The target is a SmpA/OmlA domain-containing lipoprotein from Thalassospira, possibly a single domain of the full protein. The binding site spans several β-strands, a helical stretch and neighboring loops, including the C-terminus.

Target sequence: MPPHVKAIIAPLLAILLISCDDGTGYYREKINELVPIGTTEQVTLEEVTGIGWIYTYDPLDNSYLVYDPKQNENTFVRVGIKIYLDDQRKVKNINIRSFANFM

The binder is an antibody Fv with the starting sequence: VH: QVKLQQSGAEFVKAGASVKLSCKTSGYYDIIHDMHWVKQSPGQGLEWIGEIDPSDDKVNYNQKFKGKATLTVDKSSSTAYMHLNSLTSEDSAVYYCTSDSDNGQSWGQGTTVTVSS VL: DIELTQSPLSLPVSLGDQASISCTSSQSALQSDGITQLHWYLQKPGQSPKLLIYTVSNRLSGVPDRFSGSGSGTDFTLKISRVEAADLGIYFCSQRLGDLVTFGGGTKLEIK

Modelled complex:
């Protein structure tokens, strides 16, 4: 029963099919640990700056854009985190977004 | 919507320096770099460099190291380019450009004219 | 250093013609993320450059589908299937490799 026919091809295909998540999973897990839904604005900003991330506020949609400045800037895609606040300034929703670097 | 407004035309003597500005209007984007591009007479484009607003790191085209200095003032959402020791070869239109959620924005260009 | 060589330097056409513009790079534009950062711009007279095509073949939102990009390795092509007056101007390719952005020398699309 020769084992050399069936094992080599499947692992390579599985790795290729699984590796479509280019790092957004890391940011999703990390931000959800740091700032669960309902976290206050103050605690949110303390948590993100405490791990070396930076932020800017967008008053048009009451959100923070959060960014890890250690990302490789030369790749075509960068990952950002949009943290939306409710009227009481608590975390309402979190989106992980990919941003293109066209230049 | 991000718009880039550049400073006005510069008429300067050879040997002088100039500081060009590029002000963003609308949402300040901490993700996208600000780039500067030179367009010489004869219409070639040359990338000068980029400044990363997240850490102020600058990448220069080697040709422009020592000629150009890129900075950003985040409180005023204004990027600057300083050009030193000007010669007639520095006479050009200079653009700022940055990516955004809506694609890519370019300033209107600043003409620098260097007289001997 | 990276050089981008565009051909032709001038491309006279009649309206409705197909146009084809070549960009050849001295080095592959393929980055470590598996993405080829080769782009196409149009600069119309009196205007700033405008991005049309990114990463070889992707049209920016609002760019008509008569524009198409193709290529791989070091050889890239922009095609315009039916030239309109609004398409006239200077076309530039650009490449990002690492920290370096390079522009091609330009191709002027003009009326015969």
């Amino acid at each position: 029963m020769p084992p050399h026919v069936k094992a080599i091809i499947a692992p390579l295909l599985a790795i290729l099919l699984i590796s479509c998540d280019d790092g957004t999973g890391y940011y999703r897990e990390k931000i959800n640990e740091l700032v669960p839904i309902g976290t206050t604005e103050q605690v949110t900003l303390e948590e993100v700056t405490g791990i070396g991330w930076i932020y800017t506020y967008d008053p048009l949609d009451n959100s923070y854009l959060v960014y890890d400045p250690k990302q490789n800037e030369n790749t075509f895609v960068r990952v950002g985190i949009k943290i939306y606040l409710d009227d009481q300034r608590k975390v309402k929703n979190i989106n992980i977004r990919s941003f293109a670097n066209f230049m | 919507q991000v718009k880039l407004q550049q400073s006005g035309a510069e008429f300067v003597k050879a040997g002088a320096s100039v500081k060009l500005s590029c002000k963003t209007s609308g949402y300040y984007d901490i993700i996208h770099d600000m780039h500067w591009v030179k367009q010489s007479p004869g219409q070639g484009l040359e990338w000068i460099g980029e400044i990363d607003p997240s850490d102020d790191k600058v990448n220069y085209n080697q040709k422009f190291k020592g000629k150009a200095t890129l900075t950003v003032d985040k409180s005023s959402s204004t990027a600057y380019m300083h050009l030193n020791s000007l010669t007639s070869e520095d006479s050009a239109v200079y653009y700022c450009t940055s990516d955004s959620d809506n694609g890519q924005s370019w300033g209107q260009g600043t003409t620098v004219t260097v007289s001997s | 250093d990276i050089e981008l060589t565009q051909s032709p330097l001038s491309l006279p056409v009649s309206l409705g013609d197909q146009a084809s513009i070549s960009c050849t790079s001295s080095q592959s534009a393929l980055q470590s993320d598996g993405i080829t950062q080769l782009h196409w711009y149009l600069q119309k007279p009196g205007q700033s450059p405008k991005l049309l095509i990114y990463t070889v073949s992707n049209r920016l939102s609002g760019v008509p589908d008569r524009f198409s990009g193709s290529g791989s390795g070091t050889d890239f092509t922009l095609k315009i299937s039916r030239v309109e007056a609004a398409d006239l101007g200077i076309y530039f390719c650009s490449q990002r490799l690492g920290d370096l952005v390079t522009f091609g020398g330009g191709t002027k699309l003009e009326i015969k």

Binder residues carry the prefix H: (heavy chain) or L: (light chain), and unprefixed residues belong to the target. Numbering is sequential along each chain rather than by an antibody scheme. All structures and effects come from computational prediction, not measurement. Each candidate is compared with the parent sequence, the best design up to that point.

## Candidate 1

The predicted effect of H:Ile30Phe, H:Ile31Asp and H:Asp101Ile on binding is strongly unfavorable. In the parent, the two CDR-H1 isoleucines cover a largely hydrophobic patch around Leu65 and Tyr67, while H:Asp101 in CDR-H3 forms a salt bridge with Arg97. The candidate cannot be placed reliably on the target, so lost packing and lost charge pairing are both only possible causes. The parent stays.

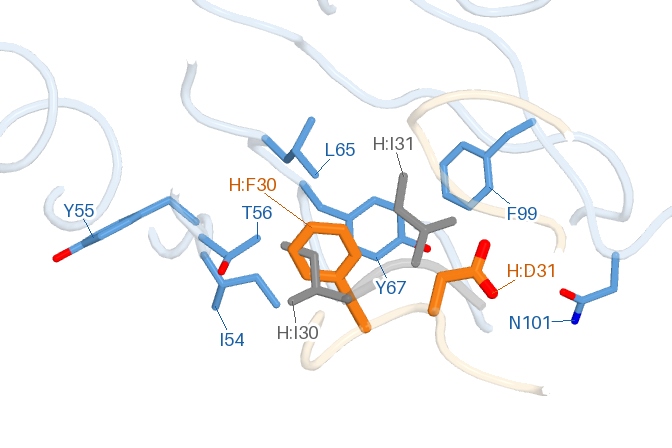
H:Ile30Phe and H:Ile31Asp near Ile54, Leu65 and Tyr67, with old side chains in gray, new ones in orange and target residues in blue. These views use one predicted model apiece and draw its polar contacts as dashes; the text follows the consensus of the predictions, so the two can differ.

## Candidate 2

The sequence containing H:Asp52Tyr, H:Ser54Thr and L:Leu60Phe is predicted to bind about as tightly as the parent. In CDR-H2, H:Tyr52 removes a negative charge near Glu73 and hydrogen-bonds to the Asn72 backbone, and H:Thr54 reaches Ile54 as well as Tyr67. L:Phe60 meets Phe102, as the leucine does. Lost light-chain contacts with Asn74 and Thr75 may offset these gains, and the changes are not kept.

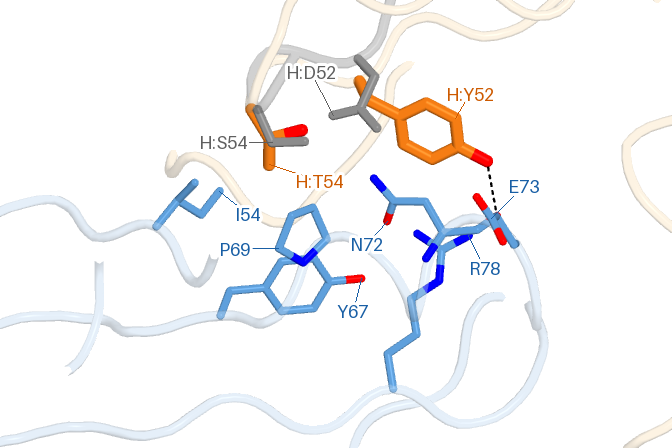
H:Ser54Thr and H:Asp52Tyr beside Ile54, Tyr67, Asn72 and Glu73.

## Candidate 3

With H:Asp99Phe and H:Asp101Phe on the binder, predicted binding falls sharply. The parent's H:Asp99 hydrogen-bonds to the backbone of Phe102 and Met103, and H:Asp101 pairs with Arg97. Phenylalanine can do neither, which may be why no dependable binding geometry emerges, despite the aromatic neighbors. The parent is retained.

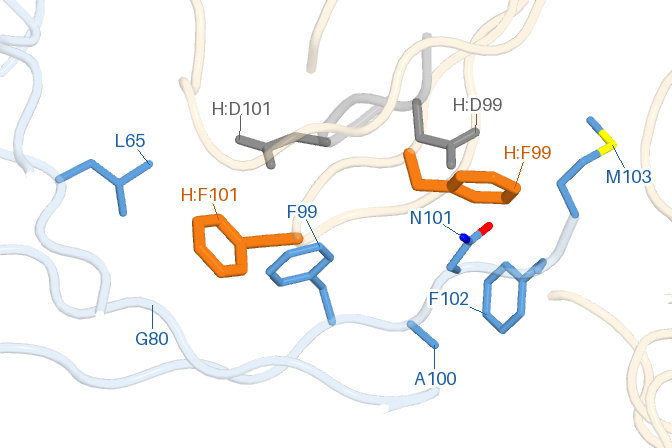
H:Asp99Phe and H:Asp101Phe with Phe99, Asn101, Phe102 and Met103.

## Candidate 4

H:Asp55Leu and H:Asn59Val, both in CDR-H2, have essentially no predicted effect on binding. The leucine rests against Pro69, which the aspartate only grazes, while the valine gives up a hydrogen bond to Glu73. These contacts may cancel or simply matter little. Neither change is adopted.

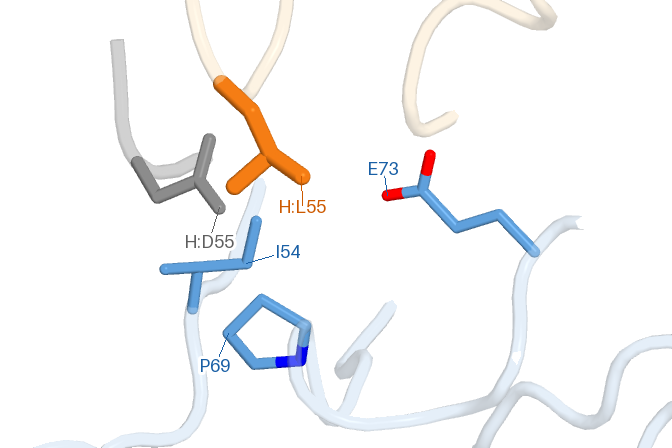
H:Asp55Leu near Ile54, Pro69 and Glu73.

## Candidate 5

The sequence containing H:Ile31Met and L:Asp99Tyr is expected to bind more loosely. Methionine keeps Leu65, Tyr67, Phe99 and the backbone hydrogen bond to Arg78, but trades packing against Arg78 for Gly80. In CDR-L3, tyrosine bonds to Asn74 through its backbone in place of the aspartate's hydrogen bond. The branched isoleucine may fit its patch better, although either change could be responsible. The parent stands.

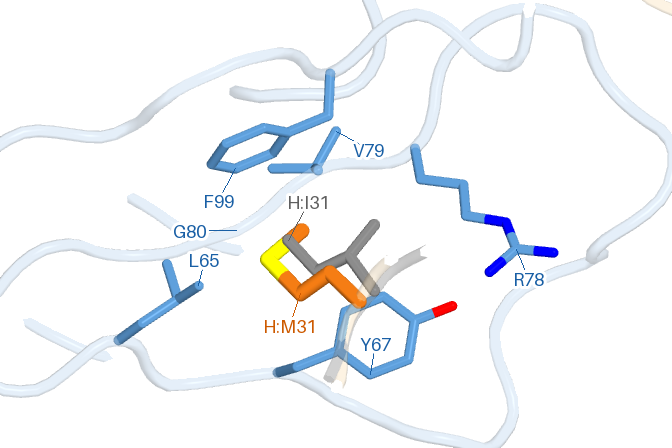
H:Ile31Met among Leu65, Tyr67, Arg78, Gly80 and Phe99.

## Candidate 6

With H:Asp99Glu, H:Gly103Ala and L:Asp99His, predicted binding is roughly level with the parent. Glutamate preserves the hydrogen bonds to the Phe102 and Met103 backbone, suggesting that a longer carboxylate can serve here. H:Ala103 remains marginal to the interface, and L:His99 bonds to Glu73 instead of Asn74. The changes are set aside.

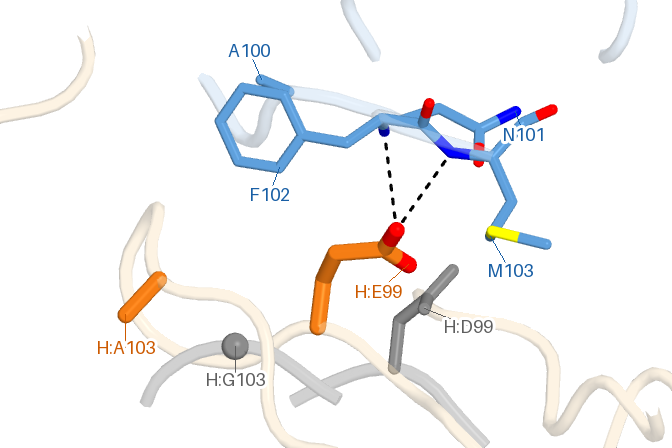
H:Asp99Glu and H:Gly103Ala beside Asn101, Phe102 and Met103.

## Candidate 7

The computed effect of H:Tyr28Ile, H:Asp99Ile and L:Gln37Asn on binding is unfavorable. Position H:28 only brushes Thr56 with either side chain. H:Ile99 touches Asn101 but loses both backbone hydrogen bonds to the target's tail. In CDR-L1, the shorter L:Asn37 loses the bond to Asn74 and most of the contact with Phe76. Either loss could explain the decline, and the parent is kept.

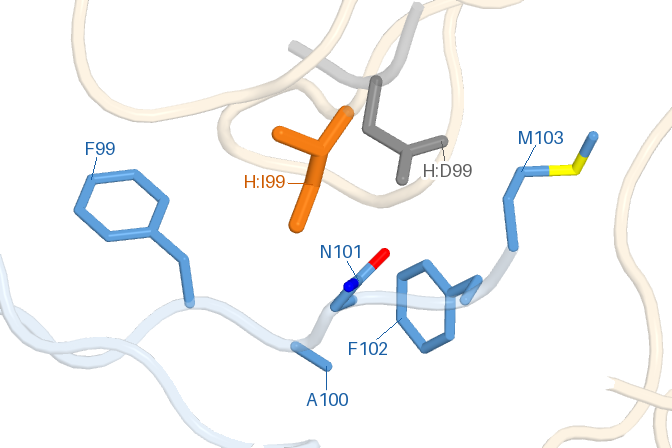
H:Asp99Ile next to Asn101, Phe102 and Met103.

## Candidate 8

The sequence containing H:Asp52Lys and L:Gly98Asn is predicted to bind more tightly. H:Lys52 lies against Asn72 and removes an acid from beside Glu73, though it sits near the like-charged Arg78. H:Asp33 is also no longer close to Glu73. L:Asn98 makes no persistent contact, where glycine grazes Asn74. Relief of repulsion is plausible but not a full explanation, since the tyrosine in candidate 2 offers it without a net gain. Both changes enter the parent sequence.

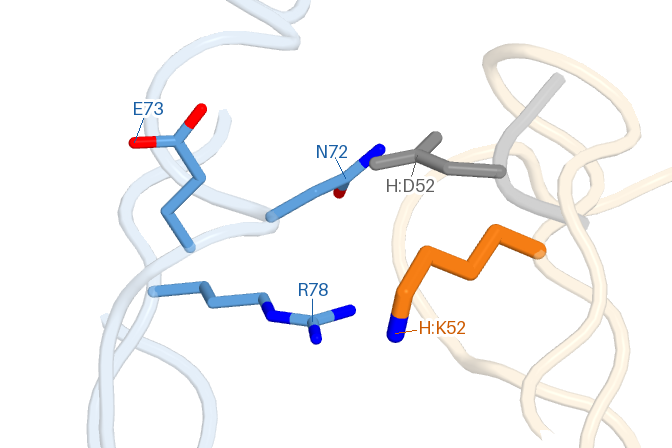
H:Asp52Lys with Asn72, Glu73 and Arg78.

## Candidate 9

With H:Ile31Arg and H:Ser54Asn, predicted binding drops. H:Arg31 still reaches Leu65, Tyr67 and Phe99, but loses both the packing and the backbone bond with Arg78, perhaps through charge repulsion. H:Asn54 exchanges the serine's contacts with Tyr67 and Asn72 for one with Ile54. The parent is unchanged.

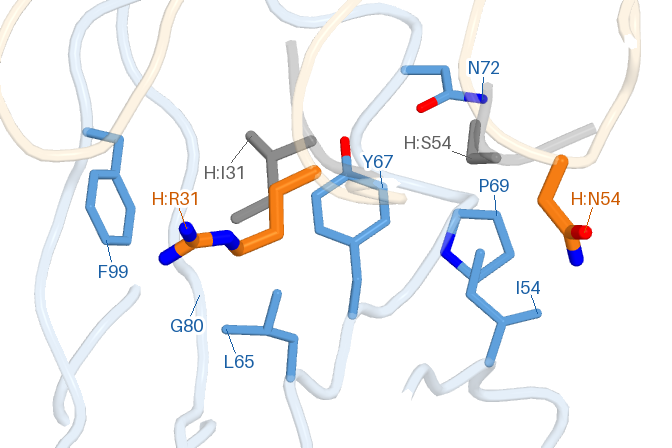
H:Ile31Arg and H:Ser54Asn near Ile54, Leu65, Tyr67, Asn72 and Phe99.

## Candidate 10

The predicted effect of H:Asp29Phe, L:Gln31Asn and L:Gln37Arg on binding is favorable. L:Arg37 keeps the glutamine's contact with Phe76 and adds a hydrogen bond to Thr75, as suits a long side chain with a polar tip. Neither H:Phe29 nor L:Asn31 engages the target consistently. The binder also shifts, bringing H:Tyr28 onto Leu65, Lys82 and Phe99 while two framework contacts with Met103 lapse. The gain may come from the arginine, the repositioning or both, and all three changes are carried forward.

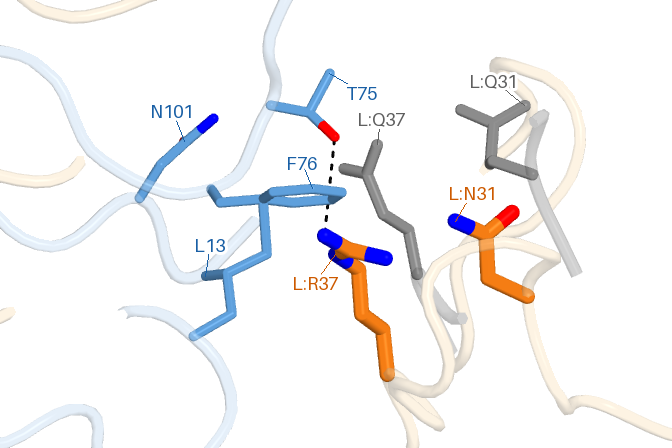
L:Gln37Arg and L:Gln31Asn with Thr75, Phe76 and Asn101.

## Candidate 11

The sequence containing H:Asp33Gln, H:Asp99Val and L:Arg37Asn is expected to bind more weakly. The salt bridge from H:33 to Arg78 becomes a hydrogen bond, and H:Val99 touches Phe102 without bonding to the tail's backbone. L:Asn37 leaves Thr75 and Phe76 for the Asn74 backbone. H:Lys52 pairs with Glu73 in the shifted complex, apparently too little to compensate. The parent remains.

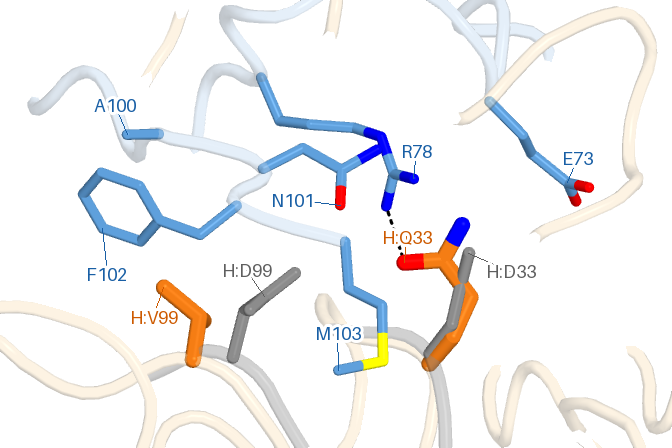
H:Asp99Val and H:Asp33Gln with Glu73, Arg78, Phe102 and Met103.

## Candidate 12

With H:Tyr28Phe and H:Asp33Arg, predicted binding is far below the parent's. H:Phe28 keeps Leu65 but moves from Lys82 and Phe99 toward Thr56 and Asp58. H:Arg33 forms a salt bridge with Glu73 instead of Arg78, and H:Ile30 and H:Ile31 lose Tyr67 and Arg78, respectively. The new ion pair seems a poor substitute for the original arrangement, and both changes are dropped.

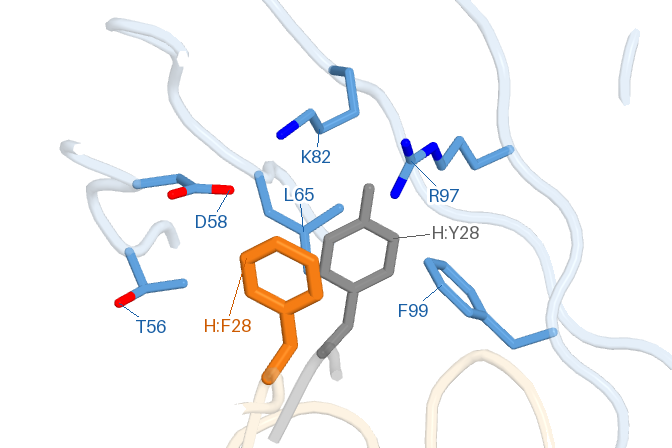
H:Tyr28Phe among Thr56, Asp58, Leu65, Lys82 and Phe99.

## Candidate 13

H:His32Trp, H:Gly103Ile and L:Arg96Val have a strongly unfavorable predicted effect on binding. Tryptophan loses the histidine's contact with Phe99, and H:Ile103 stays peripheral to Phe102. L:Val96 touches Met103 but cannot make the arginine's hydrogen bond to its backbone. Because Met103 ends the modelled chain, a positive charge may particularly suit this spot. The parent is retained.

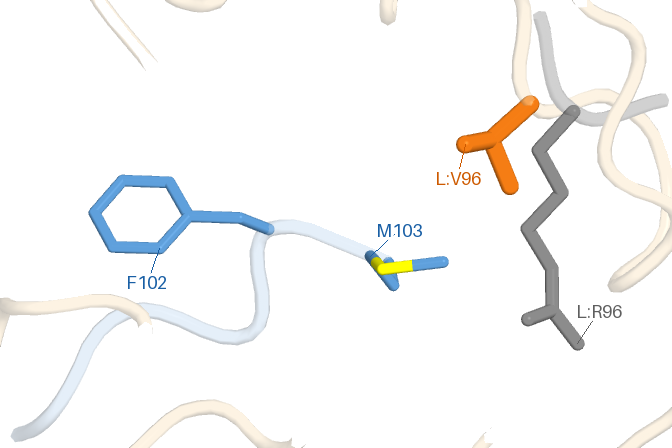
L:Arg96Val beside Phe102 and Met103.

## Candidate 14

The sequence containing H:Ile30Ser, H:Ser54Val and H:Asp101Lys is predicted to bind much more loosely. The small H:Ser30 abandons Ile54, Leu65 and Tyr67 and only skims Thr56. H:Val54 meets Ile54 and Pro69 in place of Tyr67 and Asn72. H:Lys101 cannot pair with Arg97, and the binder shifts. Lost hydrophobic cover and the reversed charge probably both contribute, and the parent stays.

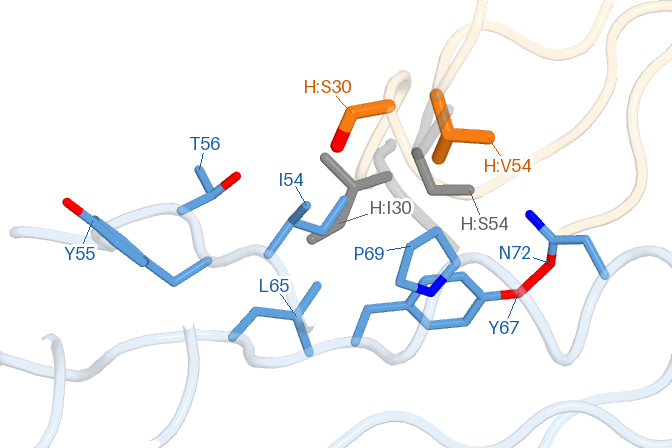
H:Ser54Val and H:Ile30Ser near Ile54, Thr56, Leu65, Tyr67 and Pro69.

## Candidate 15

With H:Lys52Asp, H:Asp55Asn and L:Arg37Tyr, predicted binding declines. The reversion puts an acid back near Glu73, H:Asn55 loses the hydrogen bond to Asn72, and L:Tyr37 retains only glancing contacts in place of the arginine's hold on Thr75 and Phe76. This is consistent with the lysine and arginine being useful, without isolating either. The changes are discarded.

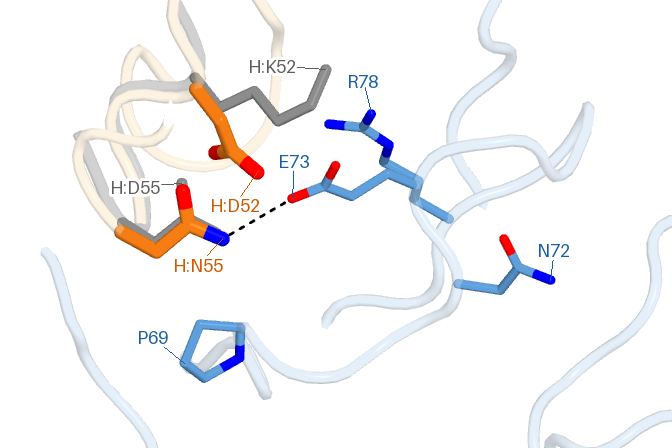
H:Lys52Asp and H:Asp55Asn with Pro69, Asn72, Glu73 and Arg78.

## Candidate 16

The computed effect of H:His35Met, H:Thr97Ser and L:Asn31Tyr on binding is about neutral. H:Met35 contacts Met103 as the histidine does, while the smaller H:Ser97 largely withdraws from it. H:Asp99 and L:Arg96 gain packing against Met103, perhaps compensating. L:Tyr31 only grazes Asn74, and the parent is kept.

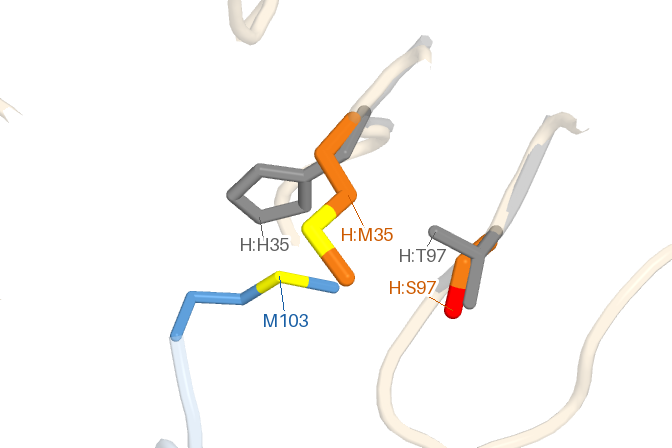
H:His35Met and H:Thr97Ser around Met103.

## Final design

Candidate 10 is the best overall, carrying H:Asp29Phe, H:Asp52Lys, L:Gln31Asn, L:Gln37Arg and L:Gly98Asn. It is predicted to bind far better than the starting design, with a confidently modelled interface.

Final sequence: VH: QVKLQQSGAEFVKAGASVKLSCKTSGYYFIIHDMHWVKQSPGQGLEWIGEIKPSDDKVNYNQKFKGKATLTVDKSSSTAYMHLNSLTSEDSAVYYCTSDSDNGQSWGQGTTVTVSS VL: DIELTQSPLSLPVSLGDQASISCTSSQSALNSDGITRLHWYLQKPGQSPKLLIYTVSNRLSGVPDRFSGSGSGTDFTLKISRVEAADLGIYFCSQRLNDLVTFGGGTKLEIK

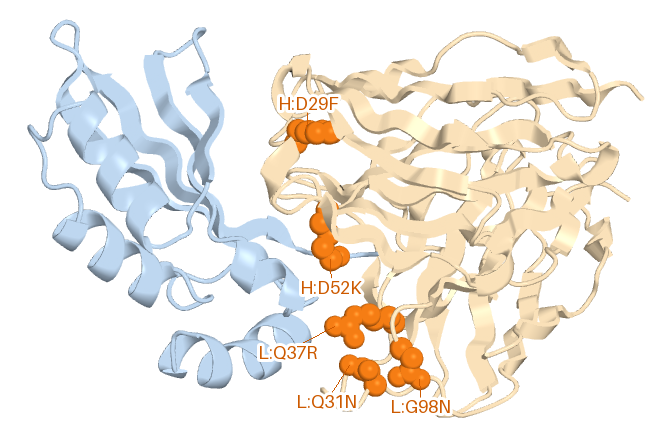
The final complex, with the target in pale blue, the binder in pale orange and side chains that differ from the start as orange spheres.

## What the predictions favor

Every candidate combines changes, so these preferences are inferences. On the strands, the predictions favor branched aliphatic side chains at H:30 and H:31 against Leu65 and Tyr67, with H:Tyr28 and H:His32 covering Phe99. They favor aspartates at H:33 and H:101 opposite Arg78 and Arg97.

At the C-terminal tail, the preferred arrangement is a carboxylate at H:99 and arginine at L:96 bonding to the backbone, with L:Leu51, L:Tyr54 and L:Leu60 around Phe102. Lysine at H:52 suits the Asn72 and Glu73 region, and arginine at L:37 suits Thr75 and Phe76.

The predictions argue against replacing the acids at H:33, H:99 and H:101 with hydrophobic or basic residues, charging H:31, making H:30 much larger or smaller, shortening L:37, or returning an acid to H:52. Added hydrophobic contact does not appear to repay the loss of these salt bridges and backbone hydrogen bonds.